The target is a nucleotidyltransferase family protein from Actinomycetota, possibly a single domain of it. The site is mostly helical: one stretch of the target runs from its first residues along an alanine- and leucine-rich helix, another contributes a glycine-rich helix end, and loop residues complete the patch.

Target sequence: MSDCRAVRLAALLRAGGARFEVVGGTARHLAGDPRVPRDLDVAVRPDDVEALAVALGGVGAVLDPARARRLRVLRVDTAYGPLDVFVGAA

Starting nanobody: QVQLQESGGGLVQAGGSLRLSCAASGSISSPNLMTWYRQAPGKQREWVATMIDDGLKFYASSVEGRFTLSRDNAKNTVYLQMNSLKPEDTAVYYCNLAQKGKQYWGQGTQVTVSS

The two are predicted to dock like this:
């Protein structure tokens, strides 16, 4: 619906079954900030990282769930922009 | 359960076109992703294109502008129109459906592009 690639990427990830909260610049944009974010920032629970990894396959991106949990903050490059993943405490 | 069957592959000269079909049977739910992957001999499986169940289409940069997704909901079929084919498009093409936390795969259809 939006031409913003971060918003489009979020829509794909949700359709693929990922559960996450949009945060950072994309969240501010959705709340009315006119600046268009170049990346998508998401907060995800440790138990939901596998579903995110599966959904990322829908844009050809790879996320290793164990690595994501260990690092807690990582960037995944995708054809539709970078995804910054923040893995919270259980 | 869901079963996927790819069809439409074949041998074509460079510059030619093919249309692949992915026919789905069984319980199809929303939301879902229908994704095409391809795998050439000796290479890892590569993402090609994805369609969300009633909306957005996403393409790998290597195929954007040449490949087009479409859907016939009455037939539960997603199509991949492949134009301006190149020898590097040679691969087995696989259809994938992701819904309700599960994935389903077809058996693949061979596309061979001769120079």
């Amino acid at each position: 619906m939006s031409d913003c690639r971060a918003v489009r990427l979020a829509a794909l990830l949700r359709a693929g079954g990922a559960r996450f909260e949009v945060v950072g610049g994309t969240a501010r944009h959705l709340a009315g900030d006119p600046r268009v974010p170049r990346d998508l920032d998401v907060a995800v629970r440790p138990d939901d990282v596998e579903a995110l990894a599966v959904a990322l396959g829908g844009v050809g991106a790879v996320l290793d769930p164990a690595r994501a949990r260990r690092l807690r903050v990582l960037r995944v490059d995708t054809a539709y922009g970078p995804l910054d993943v923040f893995v919270g405490a259980a | 359960q869901v079963q996927l069957q790819e069809s439409g592959g074949g041998l074509v000269q460079a510059g030619g076109s093919l249309r692949l079909s992915c026919a789905a049977s069984g319980s199809i739910s929303s939301p879902n992703l229908m994704t095409w992957y391809r795998q050439a001999p000796g290479k890892q499986r590569e993402w090609v294109a994805t369609m969300i169940d009633d909306g957005l289409k996403f393409y790998a940069s290597s195929v954007e502008g040449r490949f087009t997704l479409s859907r016939d909901n009455a037939k539960n079929t997603v199509y991949l129109q492949m134009n301006s084919l190149k020898p590097e498009d040679t691969a087995v093409y696989y259809c994938n459906l992701a819904q309700k936390g599960k994935q389903y795969w077809g058996q693949g259809t061979q596309v061979t592009v001769s120079s």

The site comprises target R8, L9, A11, L12, R14, A15, G16, V54, A55, G57, G58 and V59 in helices, plus G60, A79 and Y80 in loops. Numbering is sequential along each chain, with no antibody scheme. All structures and binding effects here are inferred by computation, and none has been observed. Substitutions are always in the nanobody, and each mutant is compared with the parent sequence, meaning the best design up to that point.

Q: What happens with T to E at position 35, F to Y at position 58 and Y to W at position 59?

A: The mutant is predicted to destabilize the complex greatly, and no reliable binding pose emerges. In the parent, binder T35 grazes target G58, binder F58 rests against target R8, L12 and Y80, and binder Y59 hydrogen-bonds to target Y80 through its backbone. Added charge or bulk could disturb this arrangement, but no single substitution can be blamed.

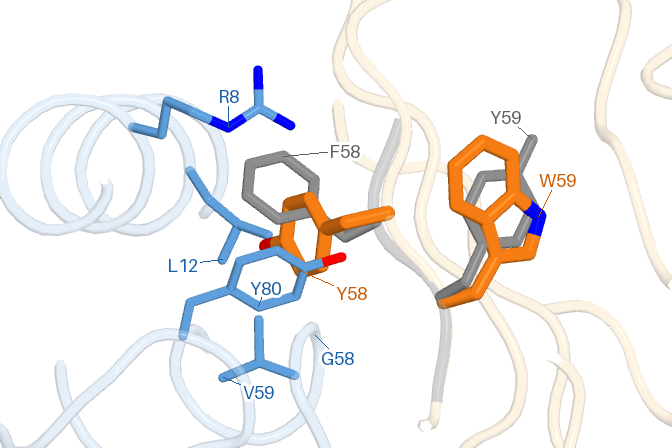
F to Y at position 58 and Y to W at position 59 are overlaid on the parent's pose near target R8, L12 and Y80, with old side chains gray, new ones orange and target residues blue. Each close-up shows one of several predicted models, with close polar atoms joined by dashes; the text goes by what most predictions agree on, which may be fewer bonds.

Q: What about L to M at position 33?

A: A large destabilization is predicted. Binder L33, in CDR1, lies against target L12, A15 and G16, whereas the methionine mutant has no dependable pose. Both residues are hydrophobic, so the cause may be methionine's longer, more flexible chain in these surroundings.

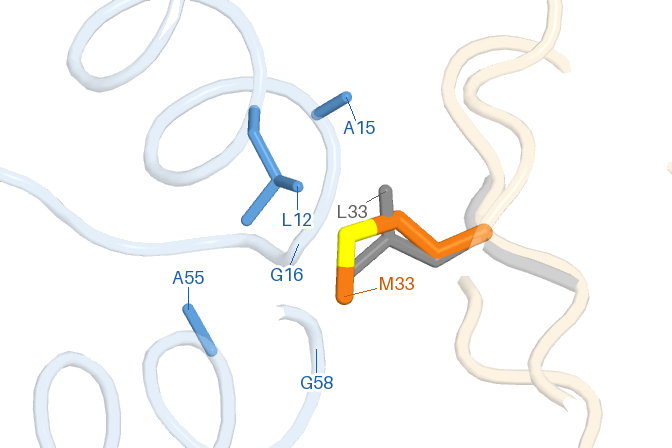
L to M at position 33 is overlaid on the parent's pose beside target L12, A15 and G16.

Q: How does F to L at position 58 fare?

A: It is predicted to destabilize the complex severely, leaving the pose uncertain. Leucine keeps this CDR2 position hydrophobic, but probably cannot cover target R8, L12 and Y80 as a broad, flat ring does.

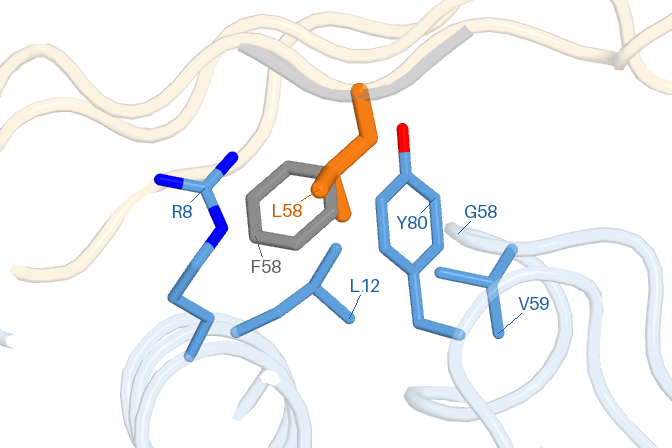
F to L at position 58 is overlaid on the parent's pose near target R8, L12 and Y80.

Q: And F to V at position 58?

A: Valine is also predicted to be strongly destabilizing, with no trustworthy pose. It is shorter than leucine and has even less surface to offer the same target residues. Together, the two mutants suggest that hydrophobicity alone is not enough here.

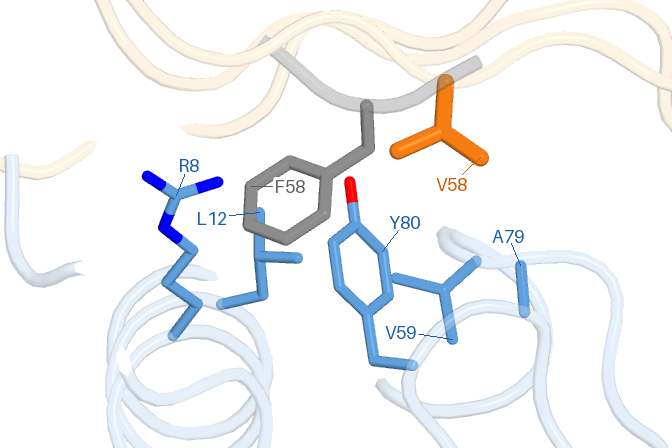
F to V at position 58 is shown with target R8, L12 and Y80.

Q: What does L to Y at position 56 do?

A: It is predicted to stabilize the complex. Binder L56, in CDR2, contacts target R8, and tyrosine keeps that contact while also reaching target A11. The ring plausibly covers more of the helix surface. This mutant becomes the parent sequence.

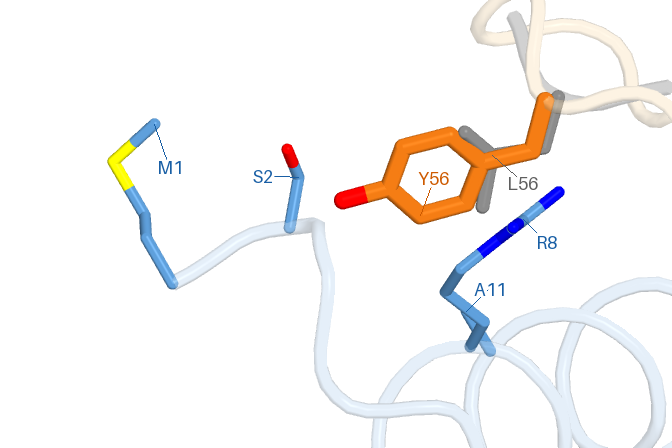
L to Y at position 56 is shown with target R8 and A11.

Q: What follows from N to Y at position 32, D to N at position 53 and Y to L at position 56?

A: The combination is predicted to stabilize the complex greatly, and all three substitutions are carried forward. Binder N32 only brushed target A15, while Y32 forms a backbone-to-backbone hydrogen bond with it. Position 53 loses its negative charge and stays in faint contact with target A15. The restored L56 meets target R8 and A11 more lightly than tyrosine did.

Since the new bond uses backbone atoms, any help from the Y32 side chain is probably indirect, perhaps through the shape of CDR1. The gain cannot be assigned to one substitution, but it evidently does not require tyrosine at position 56.

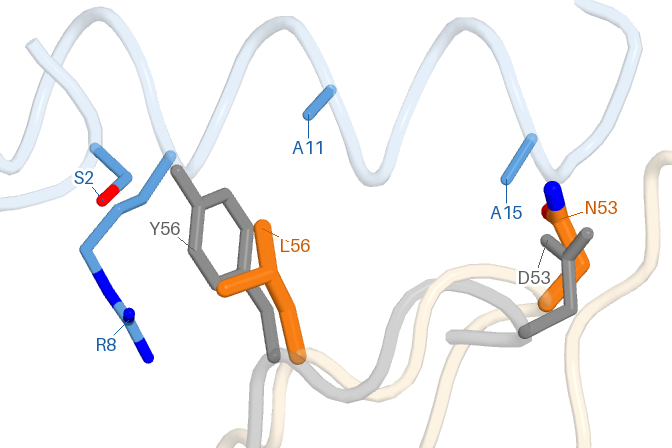
Y to L at position 56 and D to N at position 53 are shown with target R8, A11 and A15.

Q: What is the effect of L to Y at position 33?

A: The prediction is a large destabilization, without a credible pose. Leucine sits against target L12, A15 and G16, close to the helix backbone. A rigid ring with a polar tip may be hard to accommodate there.

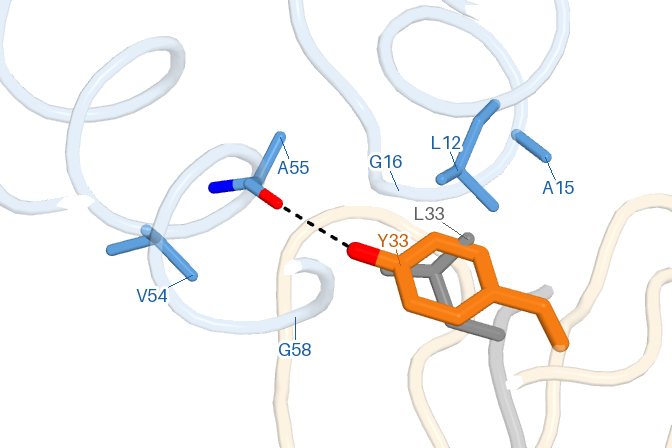
L to Y at position 33 is shown with target L12, A15 and G16.

Q: How about T to S at position 35, L to P at position 56 and F to E at position 58?

A: Together they are predicted to destabilize the complex heavily, and the pose is unresolved. Binder T35 and L56 make only light contacts, with target G58 and with target R8 and A11 respectively. Glutamate replaces the ring beside target L12 and Y80 with a charge, and proline restricts the CDR2 backbone. Either could be costly, though the effects are not separated.

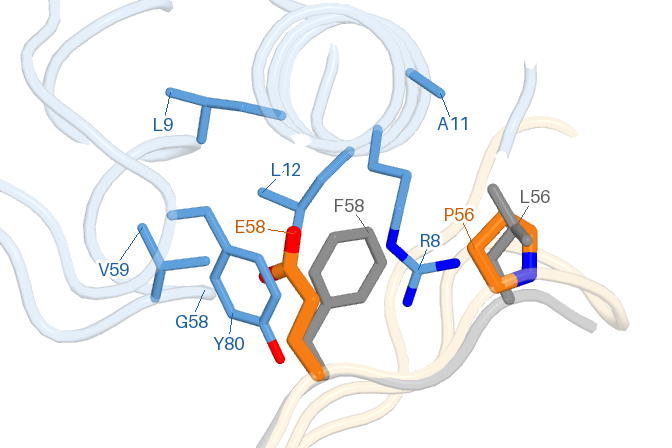
F to E at position 58 and L to P at position 56 are overlaid on the parent's pose near target R8, A11, L12 and Y80.

Q: What happens with Y to D at position 32?

A: This mutant is predicted to be far less stable as a complex and has no reliable pose. Aspartate could in principle make the same backbone bond to target A15, so the contact alone does not explain the result. It may alter the loop, or its charge may be unwelcome near the helix's C-terminal end, where carbonyl oxygens are exposed.

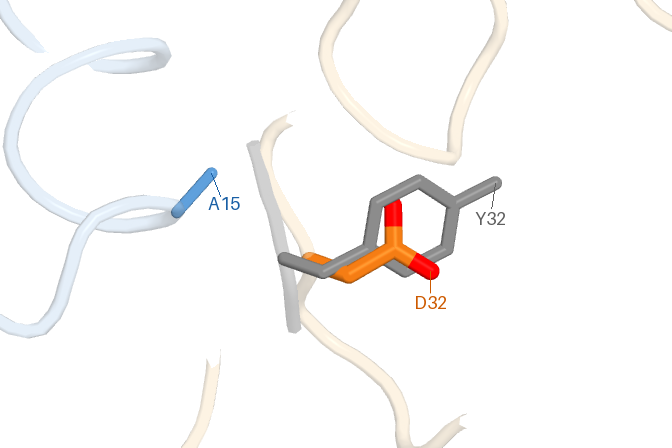
Y to D at position 32 is overlaid on the parent's pose beside target A15.

Q: What about L to T at position 33, K to E at position 57 and F to V at position 58?

A: Strong destabilization is predicted, again with an uncertain pose. The mutant shrinks both binder side chains that flank target L12 here and reverses the charge of binder K57, whose backbone bonds to target R8. Valine at position 58 was unfavorable alone in an earlier parent, so little can be concluded about the other two.

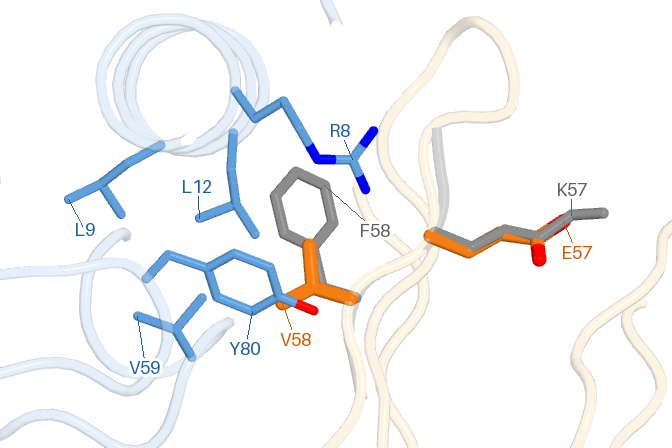
F to V at position 58 and K to E at position 57 are overlaid on the parent's pose near target R8, L12 and Y80.

Q: How does I to M at position 52 fare?

A: It is predicted to destabilize the complex greatly, and no convincing pose is found. Binder I52, in CDR2, nestles against target A11, L12 and A15. Methionine is similarly nonpolar but unbranched, and may not fill this shallow patch in the same way.

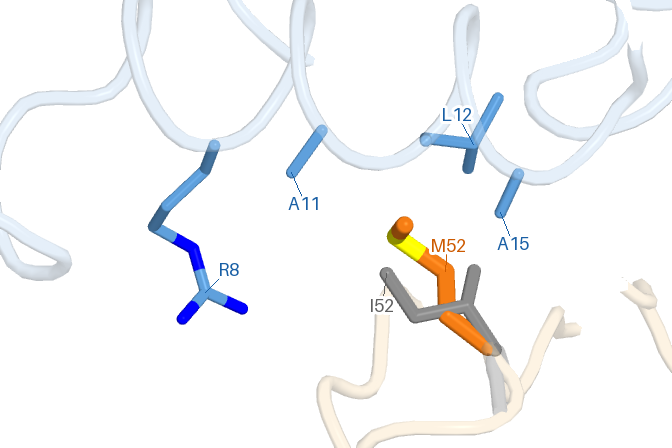
I to M at position 52 is overlaid on the parent's pose near target A11, L12 and A15.

Q: And I to Y at position 52?

A: Tyrosine likewise brings a large predicted destabilization and no dependable pose. The two target alanines let a compact side chain approach the helix closely, and a long aromatic one probably crowds that fit.

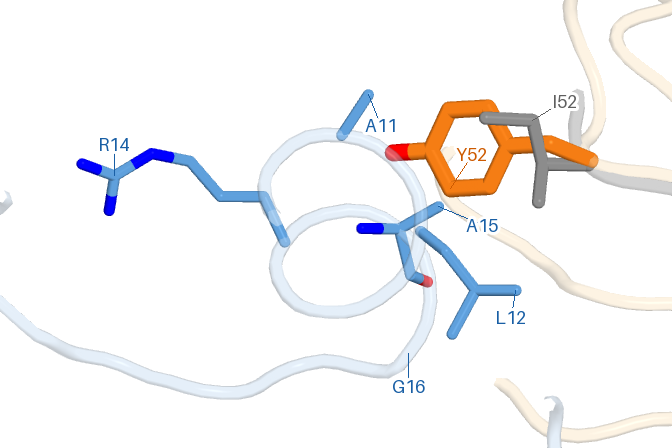
I to Y at position 52 is overlaid on the parent's pose near target A11, L12 and A15.

Q: What does L to M at position 33 do in the current parent sequence?

A: This time it is predicted to stabilize the complex, and the mutant becomes the parent sequence. Methionine keeps leucine's contacts with target L12 and G16, gives up A15, and gains A55 and G58, so it spans both helices.

The same substitution was strongly unfavorable in the starting design, which differs only at positions 32 and 53. Perhaps Y32, N53 or both set the loops so that the longer chain can settle. A substitution's effect can depend on its neighbors.

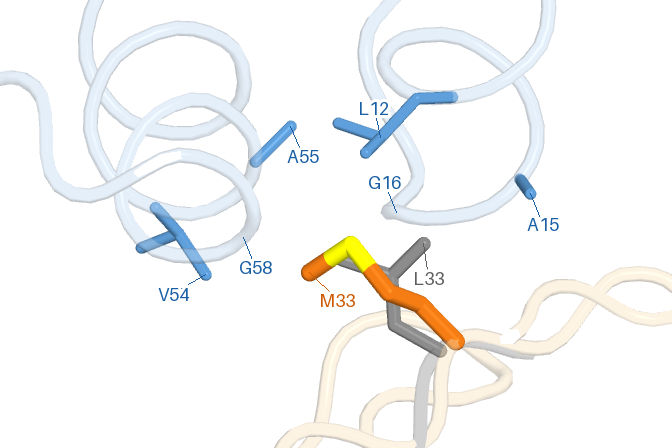
L to M at position 33 is shown with target L12, G16, A55 and G58.

Q: What is the effect of N to M at position 53?

A: It is predicted to destabilize the complex. Binder N53 skims target A15, while methionine makes no consistent contact with the target. The extra hydrophobic surface apparently finds no partner, and asparagine may also suit the CDR2 turn better.

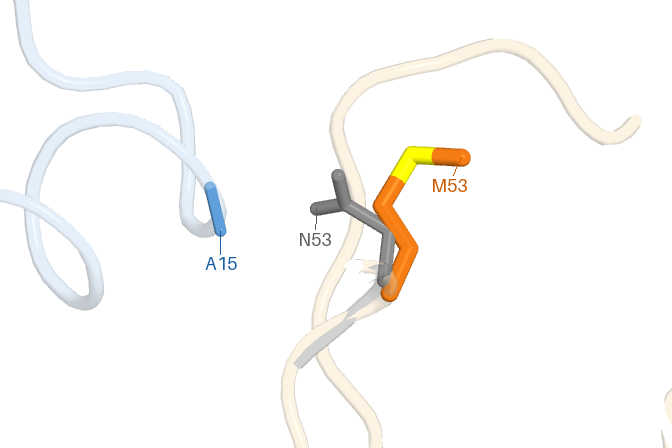
N to M at position 53 is shown with target A15.

Q: What happens with I to L at position 52?

A: A large destabilization is predicted, with no trustworthy pose. Leucine has the same atoms as isoleucine but branches one carbon farther from the backbone. This suggests that the fit against target A11, L12 and A15 depends on shape as well as size.

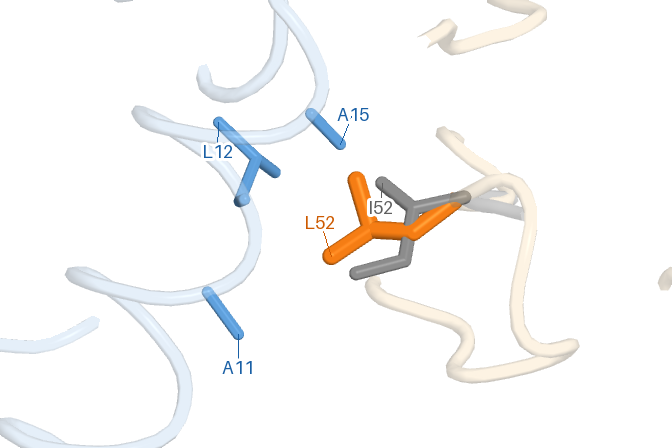
I to L at position 52 is overlaid on the parent's pose near target A11, L12 and A15.

Q: How about A to I at position 98?

A: Predicted stability is essentially unchanged, and the parent sequence is kept. Binder A98, in CDR3, grazes target A15 and G16, and isoleucine presses more firmly on G16. Meanwhile, binder M33 gains a contact with target A15 and binder P31 loses one. The contacts seem to be redistributed with no net benefit.

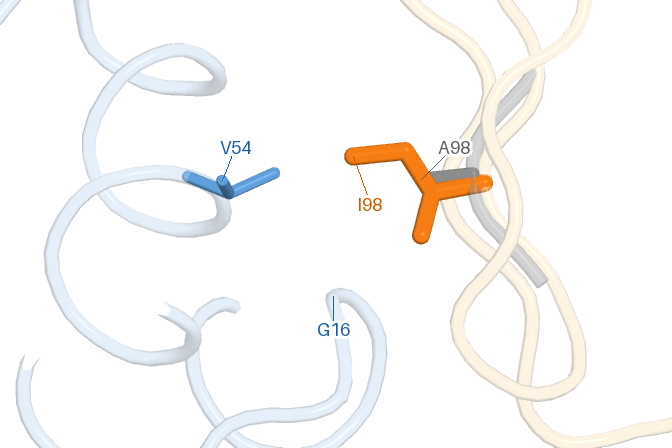
A to I at position 98 is shown with target G16 and V54.

Q: What follows from T to G at position 50, L to R at position 56 and Y to F at position 59?

A: The mutant is predicted to destabilize the complex severely and lacks a reliable pose. Binder T50 contacts target L12 and G58 and hydrogen-bonds to the G58 backbone, and glycine has no side chain for either job. Arginine at position 56 puts a positive charge near target R8. Phenylalanine could in principle keep the backbone bond from position 59 to target Y80. Individual contributions remain unknown.

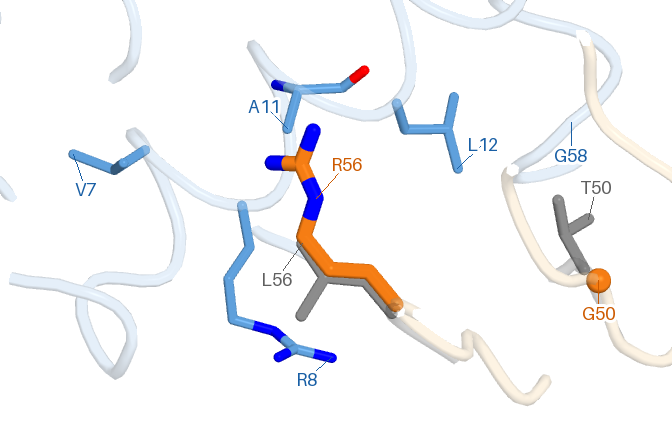
L to R at position 56 and T to G at position 50 are overlaid on the parent's pose near target R8, L12 and G58.

Q: What does I to V at position 52 do?

A: It is predicted to be strongly destabilizing. Valine still contacts target L12 but loses A11 and A15. It branches like isoleucine and is one carbon shorter, so this position appears to need both isoleucine's branching and its reach.

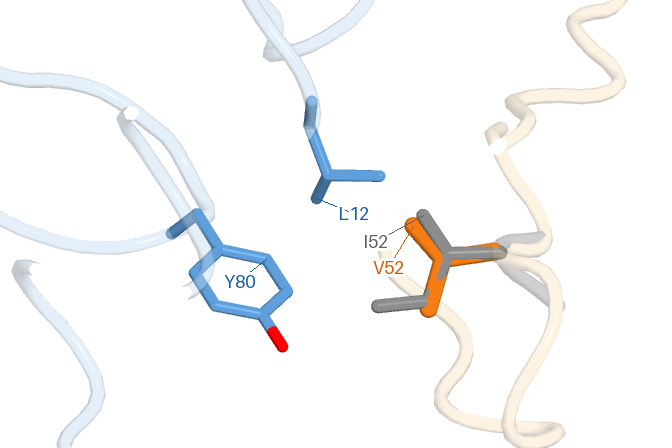
I to V at position 52 is shown with target L12 and Y80, with the parent overlaid on the mutant's pose.

Q: How does K to F at position 57 fare?

A: The complex is predicted to be greatly destabilized, and no credible pose emerges. Binder K57 bonds to target R8 through its backbone, which phenylalanine also has, so the contacts do not explain the loss. An effect on the conformation of CDR2 is one possibility.

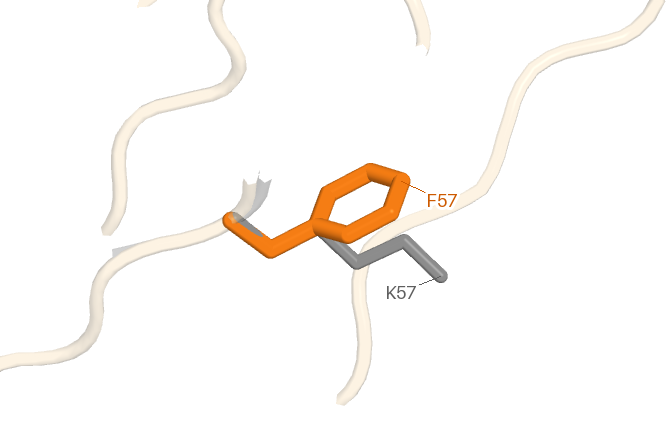
K to F at position 57 is overlaid on the parent's pose, with no target residue close enough to draw.

The best design overall carries N to Y at position 32, L to M at position 33 and D to N at position 53. It is predicted to form a much more stable complex than the starting nanobody, and its interface is modelled with confidence.

Final sequence: QVQLQESGGGLVQAGGSLRLSCAASGSISSPYMMTWYRQAPGKQREWVATMINDGLKFYASSVEGRFTLSRDNAKNTVYLQMNSLKPEDTAVYYCNLAQKGKQYWGQGTQVTVSS

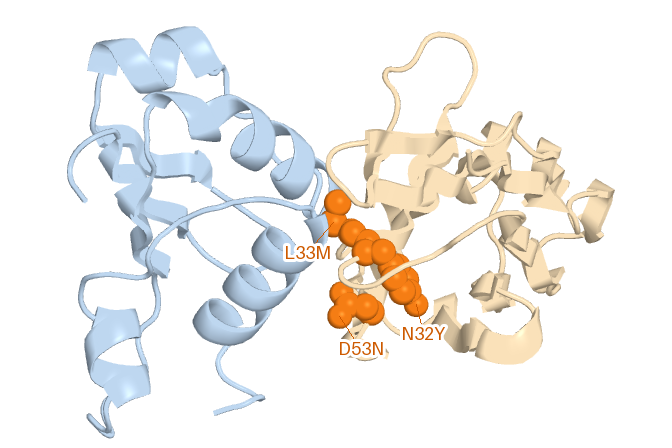
The final complex is shown with the target pale blue, the binder pale orange and side chains that differ from the start as orange spheres.

The predictions favor a closely fitted hydrophobic cluster around target L12: isoleucine at binder position 52, phenylalanine at 58, and methionine at 33 when Y32 and N53 accompany it. Hydrogen bonds surround this cluster. Binder Y37 bonds to the backbone of target G57, binder W47 and T50 to that of target G58, and the backbones of binder K57 and Y59 to target R8 and Y80. Binder P31 and Q103 add contacts with target A15 and V54. Of these surrounding positions only 57 was changed alone, so the needs of the others are inferred mainly from the model.

Position 56 accepts leucine or tyrosine, and position 98 alanine or isoleucine. The predictions argue against smaller aliphatic residues at 58, any of the tested replacements at 52, tyrosine at 33, aspartate at 32, methionine at 53 and phenylalanine at 57. On this surface of small residues, they favor matching shape over simply adding hydrophobic bulk.